Biochemist: We are comparing variants of a nanobody against bacterial segregation/condensation protein A.

Target: MPAIDEPSLPEEFSDLQPYLEWALEPERARTEMRVASSMVEIRDFYDTVQPRLEAMIRYLEDFRDDPMPAPAHRLYLISLSLVEVANLVELYKRREVFEGCDPLRYASDQ

Starting nanobody: EVQLVESGGGVVQPGGSLRLSCAASGFTFSTGTMYWYRQAAGIERELIAAISPNGSTEYVDSVKGRFTISRDNSENTMYLQMNSLRAEDTGLYYCARAEVFYDYSSGSVKRYFSWGQGTLVTVSS

Computed backbone of the complex, before any changes:
């Protein structure tokens, strides 16, 4: 069975496999994923992926002039979703400190 | 087939403790955010706690400091340790898993919850 011969992500980023549902091609879909996710889900995504971002960018630079293989393309899409949520995560952290906000509720741009 | 089976409910006096378990199967447990909800008679289910794949936890204010959610990915099991129980904690406790994904055929994000059958917690003097 060849299913194990096609990695979902490049091997050095296999730890990001739980976040494949964030690898969304249309920009609108990434926004809809943010809107549909709870704040605990968004923070989990951000806090896990953000420390890997520089390594992801370095890896992806090798494909700037070439067709991007599917695993690399999914990694790129994850980076775009990270950008989508970054301001929300930082704003929510400030609100949680000051207001005791309910982090189990979905939070959108205020 | 996703299956969630809660256990550990019972009758306890105010101030007492219970530990609930949620045995999970039919999905990759380690990648999903897991939730505890509770439902008192005549009221909609309320979300009380969540635990993410990286182990981060969140609670509603009414249970903070009294309840602890945890997970054991090697046993595919989530737990809720409930201490300092109060009469208002009485209810049916459900574990739940949220699946959130983009459905290319409909062009929208879908969010589906899978639920267990619930385990009853009664706090009564």

How does it sit?

Structural biologist: Both the structures and each swap's effect on binding are computed, not measured. Numbering is sequential along each chain. CDR1 meets the target's P18, S38 and E41, while CDR2 lies against the helix bearing V40, R43 and D44. CDR3 covers target L24, A29, E32, M33 and A36, and also reaches E41.

Biochemist: The first trial is V100T, in CDR3, where valine rests on target M33. Does it tighten or loosen the modelled complex?

Structural biologist: It tightens it, and becomes our reference, the design that further swaps build on. Threonine still touches M33, while binder V109 loses target A36, so the contacts don't explain the gain.

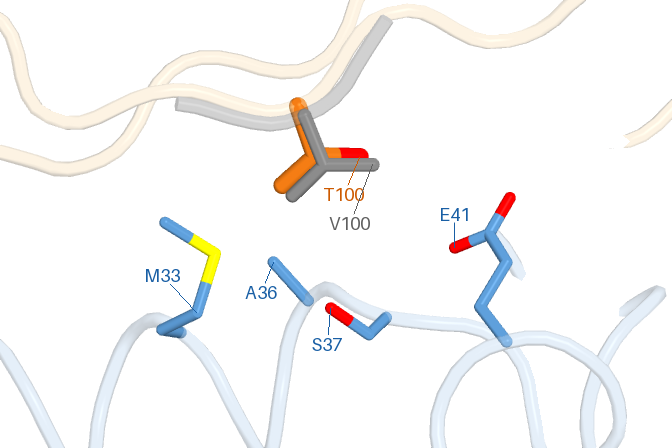
V100T near target M33, A36, S37 and E41, with the old side chain gray, the new orange and target residues blue. In every panel, a dashed line is a polar contact in that particular model; a bond that most other predictions lack is treated as absent in the text.

Biochemist: In CDR3, F101 grazes target E21 and M33, while V109 lies against E32 and M33, with a backbone hydrogen bond to E32. What affinity change is expected for F101P+V109I?

Structural biologist: A large decrease, so the reference stands. No reliable pose emerges. Proline may distort the loop or isoleucine crowd the helix, but their effects can't be separated.

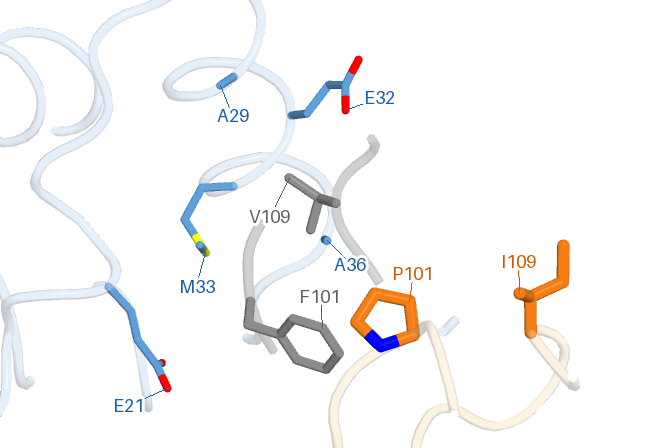
F101P+V109I laid onto the reference pose, near target E21, E32 and M33.

Biochemist: CDR2's S52 hydrogen-bonds to target D44, and CDR3's E99 has no steady partner. Does S52A+E99R cost any predicted binding?

Structural biologist: No, it gains, and both swaps carry forward. The pose shifts, alanine rests against D44, and arginine forms a salt bridge with target E21. Positive charge plausibly suits this acidic surface, though neither swap is tested alone.

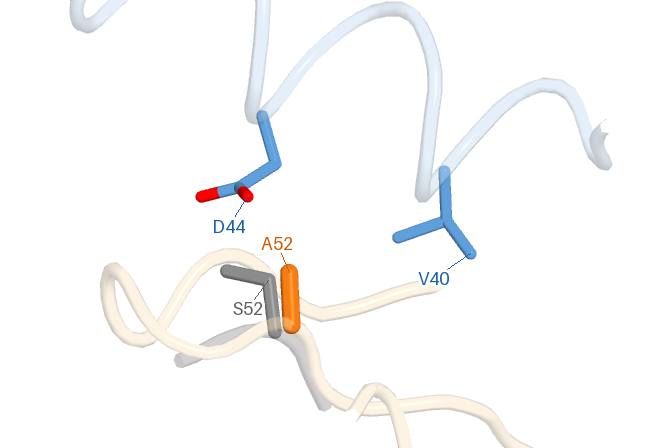
S52A beside target V40 and D44.

Biochemist: CDR3's Y102 covers target L24 and A29, and V109 still holds E32 and M33. Is the modelled complex tighter or looser with Y102R+V109A?

Structural biologist: Much looser, with no dependable pose, so neither stays. Both swaps probably strip hydrophobic packing from the loop.

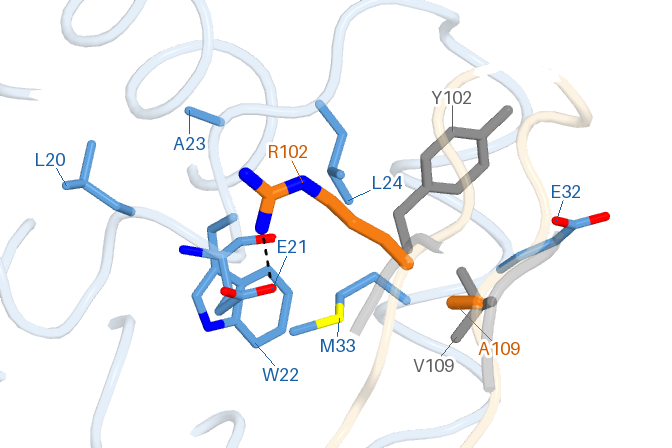
Y102R+V109A with target E21, L24, E32 and M33.

Biochemist: CDR1's Y35 hydrogen-bonds to target S38 and E41, and CDR3's R111 makes a salt bridge with E41. How should Y35T+R111D affect predicted affinity?

Structural biologist: It falls sharply, and we keep the reference. The nanobody can't be placed with confidence. Threonine is probably too short for those bonds, and aspartate would face a like charge.

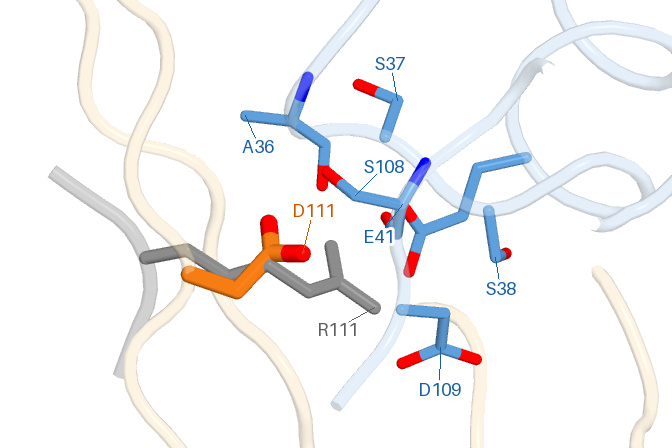
R111D laid onto the reference pose, near target A36, S38 and E41.

Biochemist: CDR3's Y104 only brushes target A23 and L24. Does Y104T cost anything?

Structural biologist: No, predicted binding holds about level, and the reference stays. Threonine has no steady contact, although binder L47 picks up target L104, and binder E58 picks up P103 and L104. The ring seems dispensable.

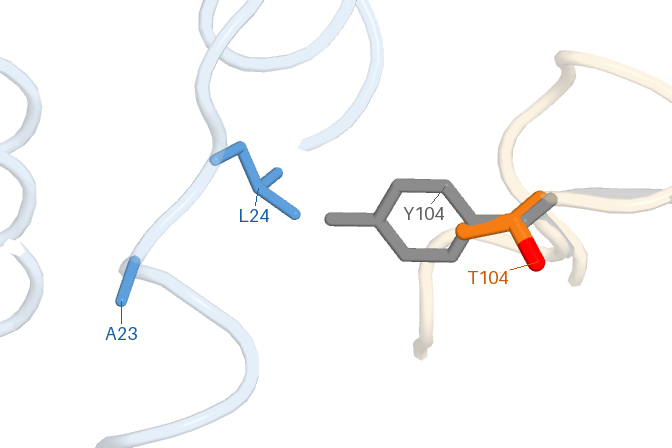
Y104T beside target A23 and L24.

Biochemist: CDR1's T31 sits on target P18, and CDR2's S56 skims target V40. Does T31Y+S56T tighten or loosen the computed complex?

Structural biologist: It tightens it, giving a new reference. Tyrosine spans target Q17 and P18, and threonine presses on V40 and R43. The ring, the added methyl or both probably improve packing.

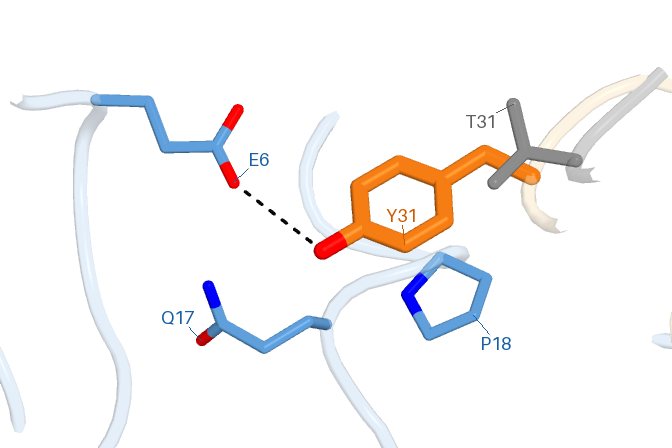
T31Y with target E6, Q17 and P18.

Biochemist: G32, in CDR1, has no steady target contact. What is the expected affinity change for G32Y?

Structural biologist: An increase, so it joins the reference. Tyrosine finds no steady partner either, leaving the gain unexplained by contacts. Replacing flexible glycine may steady the loop.

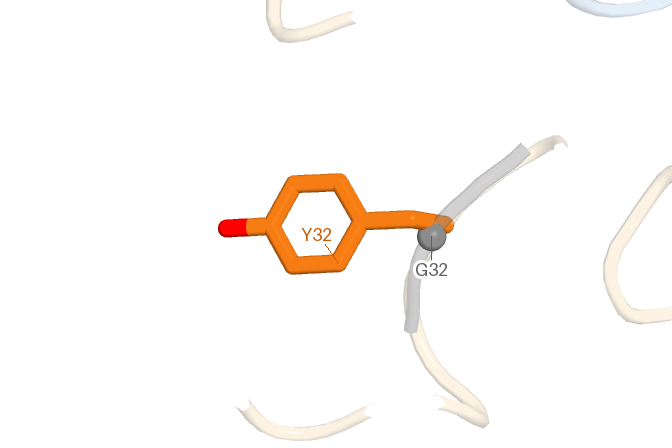
G32Y, with no target residue close enough to draw.

Biochemist: CDR2's N54 hydrogen-bonds to target D44 and T48, while CDR3's Y104 grazes L24, E25 and P26. Is there a cost to N54D+Y104R?

Structural biologist: Yes, a large predicted loss, so both are dropped. Aspartate puts negative charge beside D44, and arginine finds no lasting partner. Binder T56 and Y102 also lose target V40 and P26, respectively. Repulsion is the likelier cause, since position 104 tolerates threonine, but this trial doesn't isolate it.

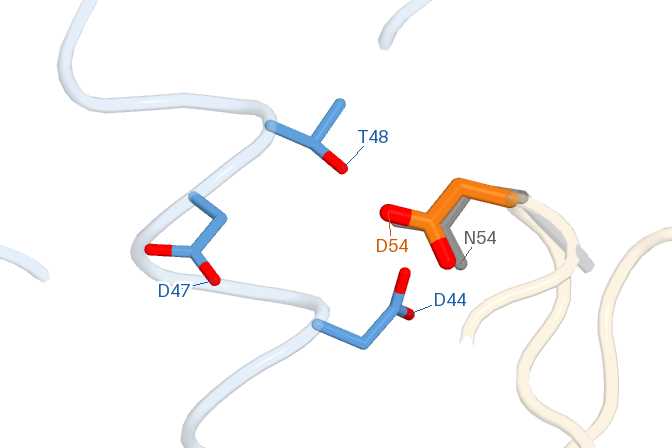
N54D near target D44, D47 and T48.

Biochemist: R111G alone replaces the CDR3 arginine paired with target E41. Tighter or looser in the model?

Structural biologist: Far looser, so arginine stays. Glycine makes no steady contact, suggesting that the salt bridge is a major anchor.

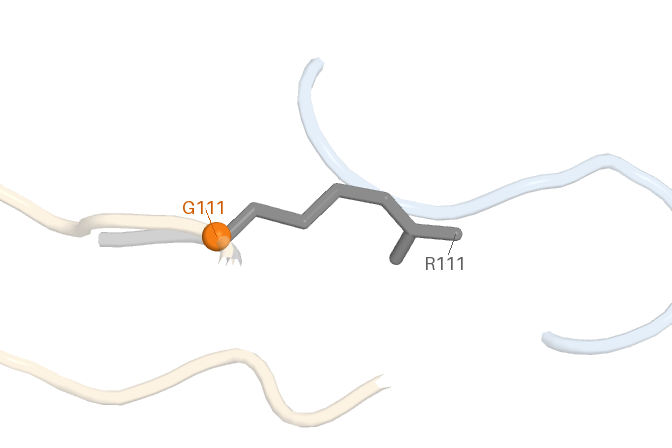
R111G, with the old binder laid onto the new pose and no target residue close enough to draw.

Biochemist: CDR2's A52 rests on target D44, and CDR3's G107 just reaches target E32. What do we expect of affinity with A52V+G107H?

Structural biologist: A decrease, leaving the reference unchanged. Valine touches target V40 and D44, and histidine skims R28 and E32. Binder T56 again loses V40, and Y102 loses P26. Valine may crowd its neighbours, though histidine could share the blame.

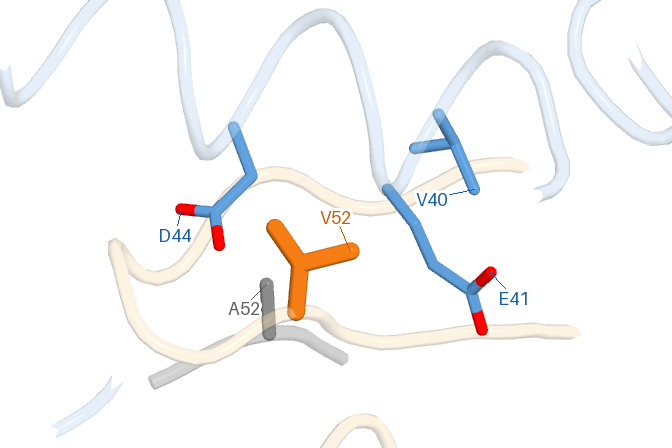
A52V beside target V40, E41 and D44.

Biochemist: A52D+R111Y changes that alanine on target D44 and the arginine paired with target E41. Does it cost binding?

Structural biologist: Yes, predicted binding drops steeply, and neither swap is kept. There is no trustworthy pose, but aspartate probably repels D44, and tyrosine cannot supply a salt bridge.

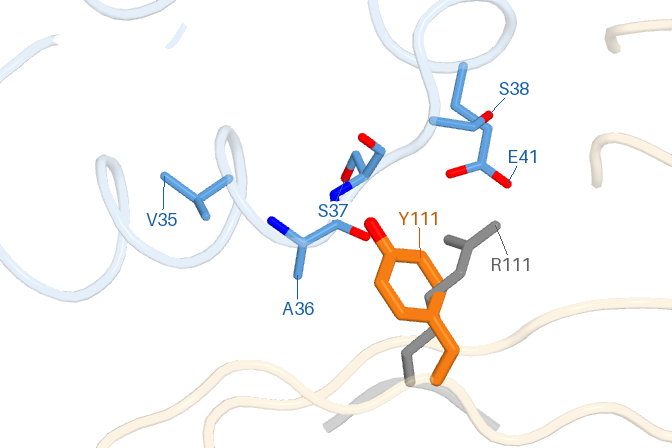
R111Y laid onto the reference pose, near target A36, S38 and E41.

Biochemist: CDR3's Y102 now lies across target L24, P26 and A29. Does Y102D tighten or loosen the modelled complex?

Structural biologist: It loosens it greatly, so tyrosine remains. Aspartate forms a salt bridge with target R28, and binder V109 gains A29, but these apparently can't replace a ring covering a nonpolar patch.

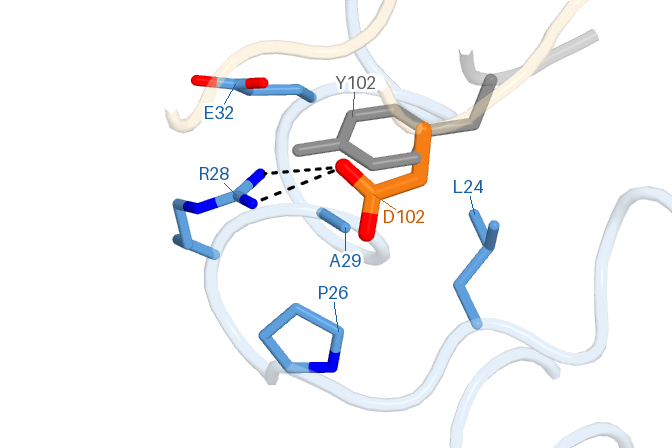
Y102D with target L24, P26, R28 and A29.

Biochemist: CDR1's T33 leans on target E41. What is the expected affinity change for T33K?

Structural biologist: A large decrease, and we keep threonine. Lysine does form a salt bridge with E41, but the pose shifts. Binder Y32, P53 and T100 gain target E6, P18 and E21, respectively, while binder Y35 loses its hydrogen bonds and A52 leaves D44. The long side chain probably doesn't fit the original arrangement.

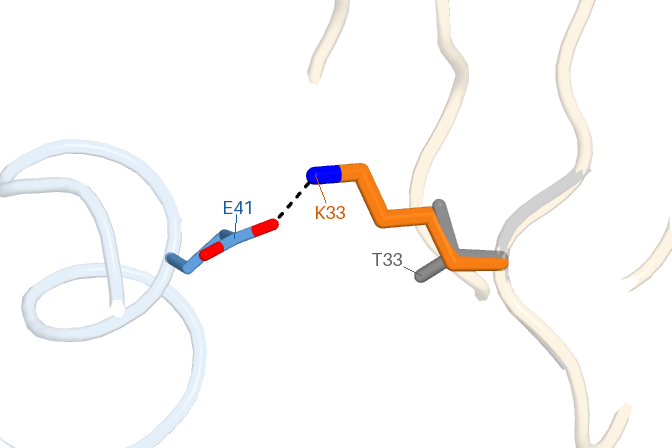
T33K beside target E41, with the old binder laid onto the new pose.

Biochemist: CDR2's T56 contacts target V40 and R43. Does T56P cost us anything?

Structural biologist: Yes, predicted binding weakens, so the reference holds. Proline touches target D44 instead. Binder P53 and N54 lose their packing there, although N54 gains a hydrogen bond to target Y19. Proline's rigidity may reshape the loop.

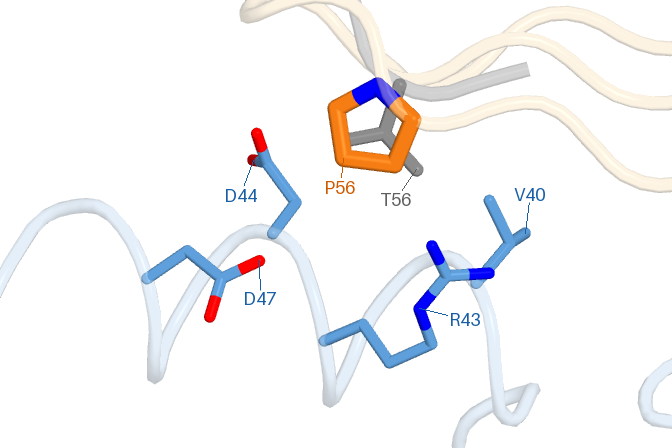
T56P near target V40, R43, D44 and D47.

Biochemist: Y102V replaces the CDR3 ring over target L24, P26 and A29. Is the computed complex tighter or looser?

Structural biologist: Looser, so it is set aside. Valine retains only L24, while binder V109 gains target A29 and R111 gains A36. The loss is milder than with aspartate, suggesting that both nonpolar character and reach matter.

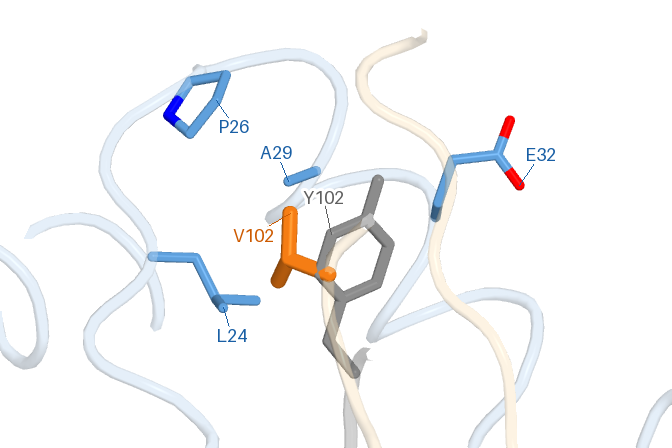
Y102V with target L24, P26, A29 and E32.

Biochemist: Which design ranks highest overall?

Structural biologist: The one carrying T31Y+G32Y+S52A+S56T+E99R+V100T. It is predicted to bind far better than the start, with a confidently modelled interface.

Its sequence: EVQLVESGGGVVQPGGSLRLSCAASGFTFSYYTMYWYRQAAGIERELIAAIAPNGTTEYVDSVKGRFTISRDNSENTMYLQMNSLRAEDTGLYYCARARTFYDYSSGSVKRYFSWGQGTLVTVSS

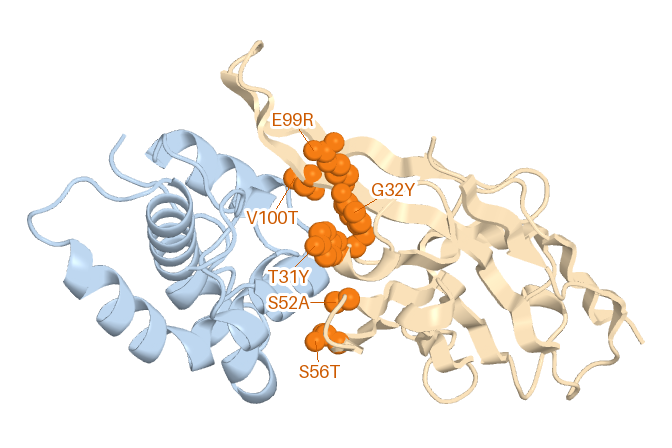
The whole final complex, target pale blue and binder pale orange, with side chains that differ from the start as orange spheres.

Biochemist: What does this target want from a binder?

Structural biologist: The predictions favor well-placed partners for its acidic helical residues. Target E41 takes binder R111 and Y35, with a compact T33 alongside. Target D44 takes a neutral hydrogen-bonding N54 and a small A52. Binder E58 pairs with target R43, V109 lies against E32 and M33, and Y102 spreads an aromatic ring over L24, P26 and A29.

They also favor binder Y32 and T100, for unclear reasons, while support for Y31, A52, T56 and R99 comes from paired swaps. They disfavor acids facing target D44 or E41, losing binder R111, shrinking Y102, and proline at 56. A new salt bridge is best avoided when it displaces existing packing or hydrogen bonds, as with lysine at 33 or aspartate at 102.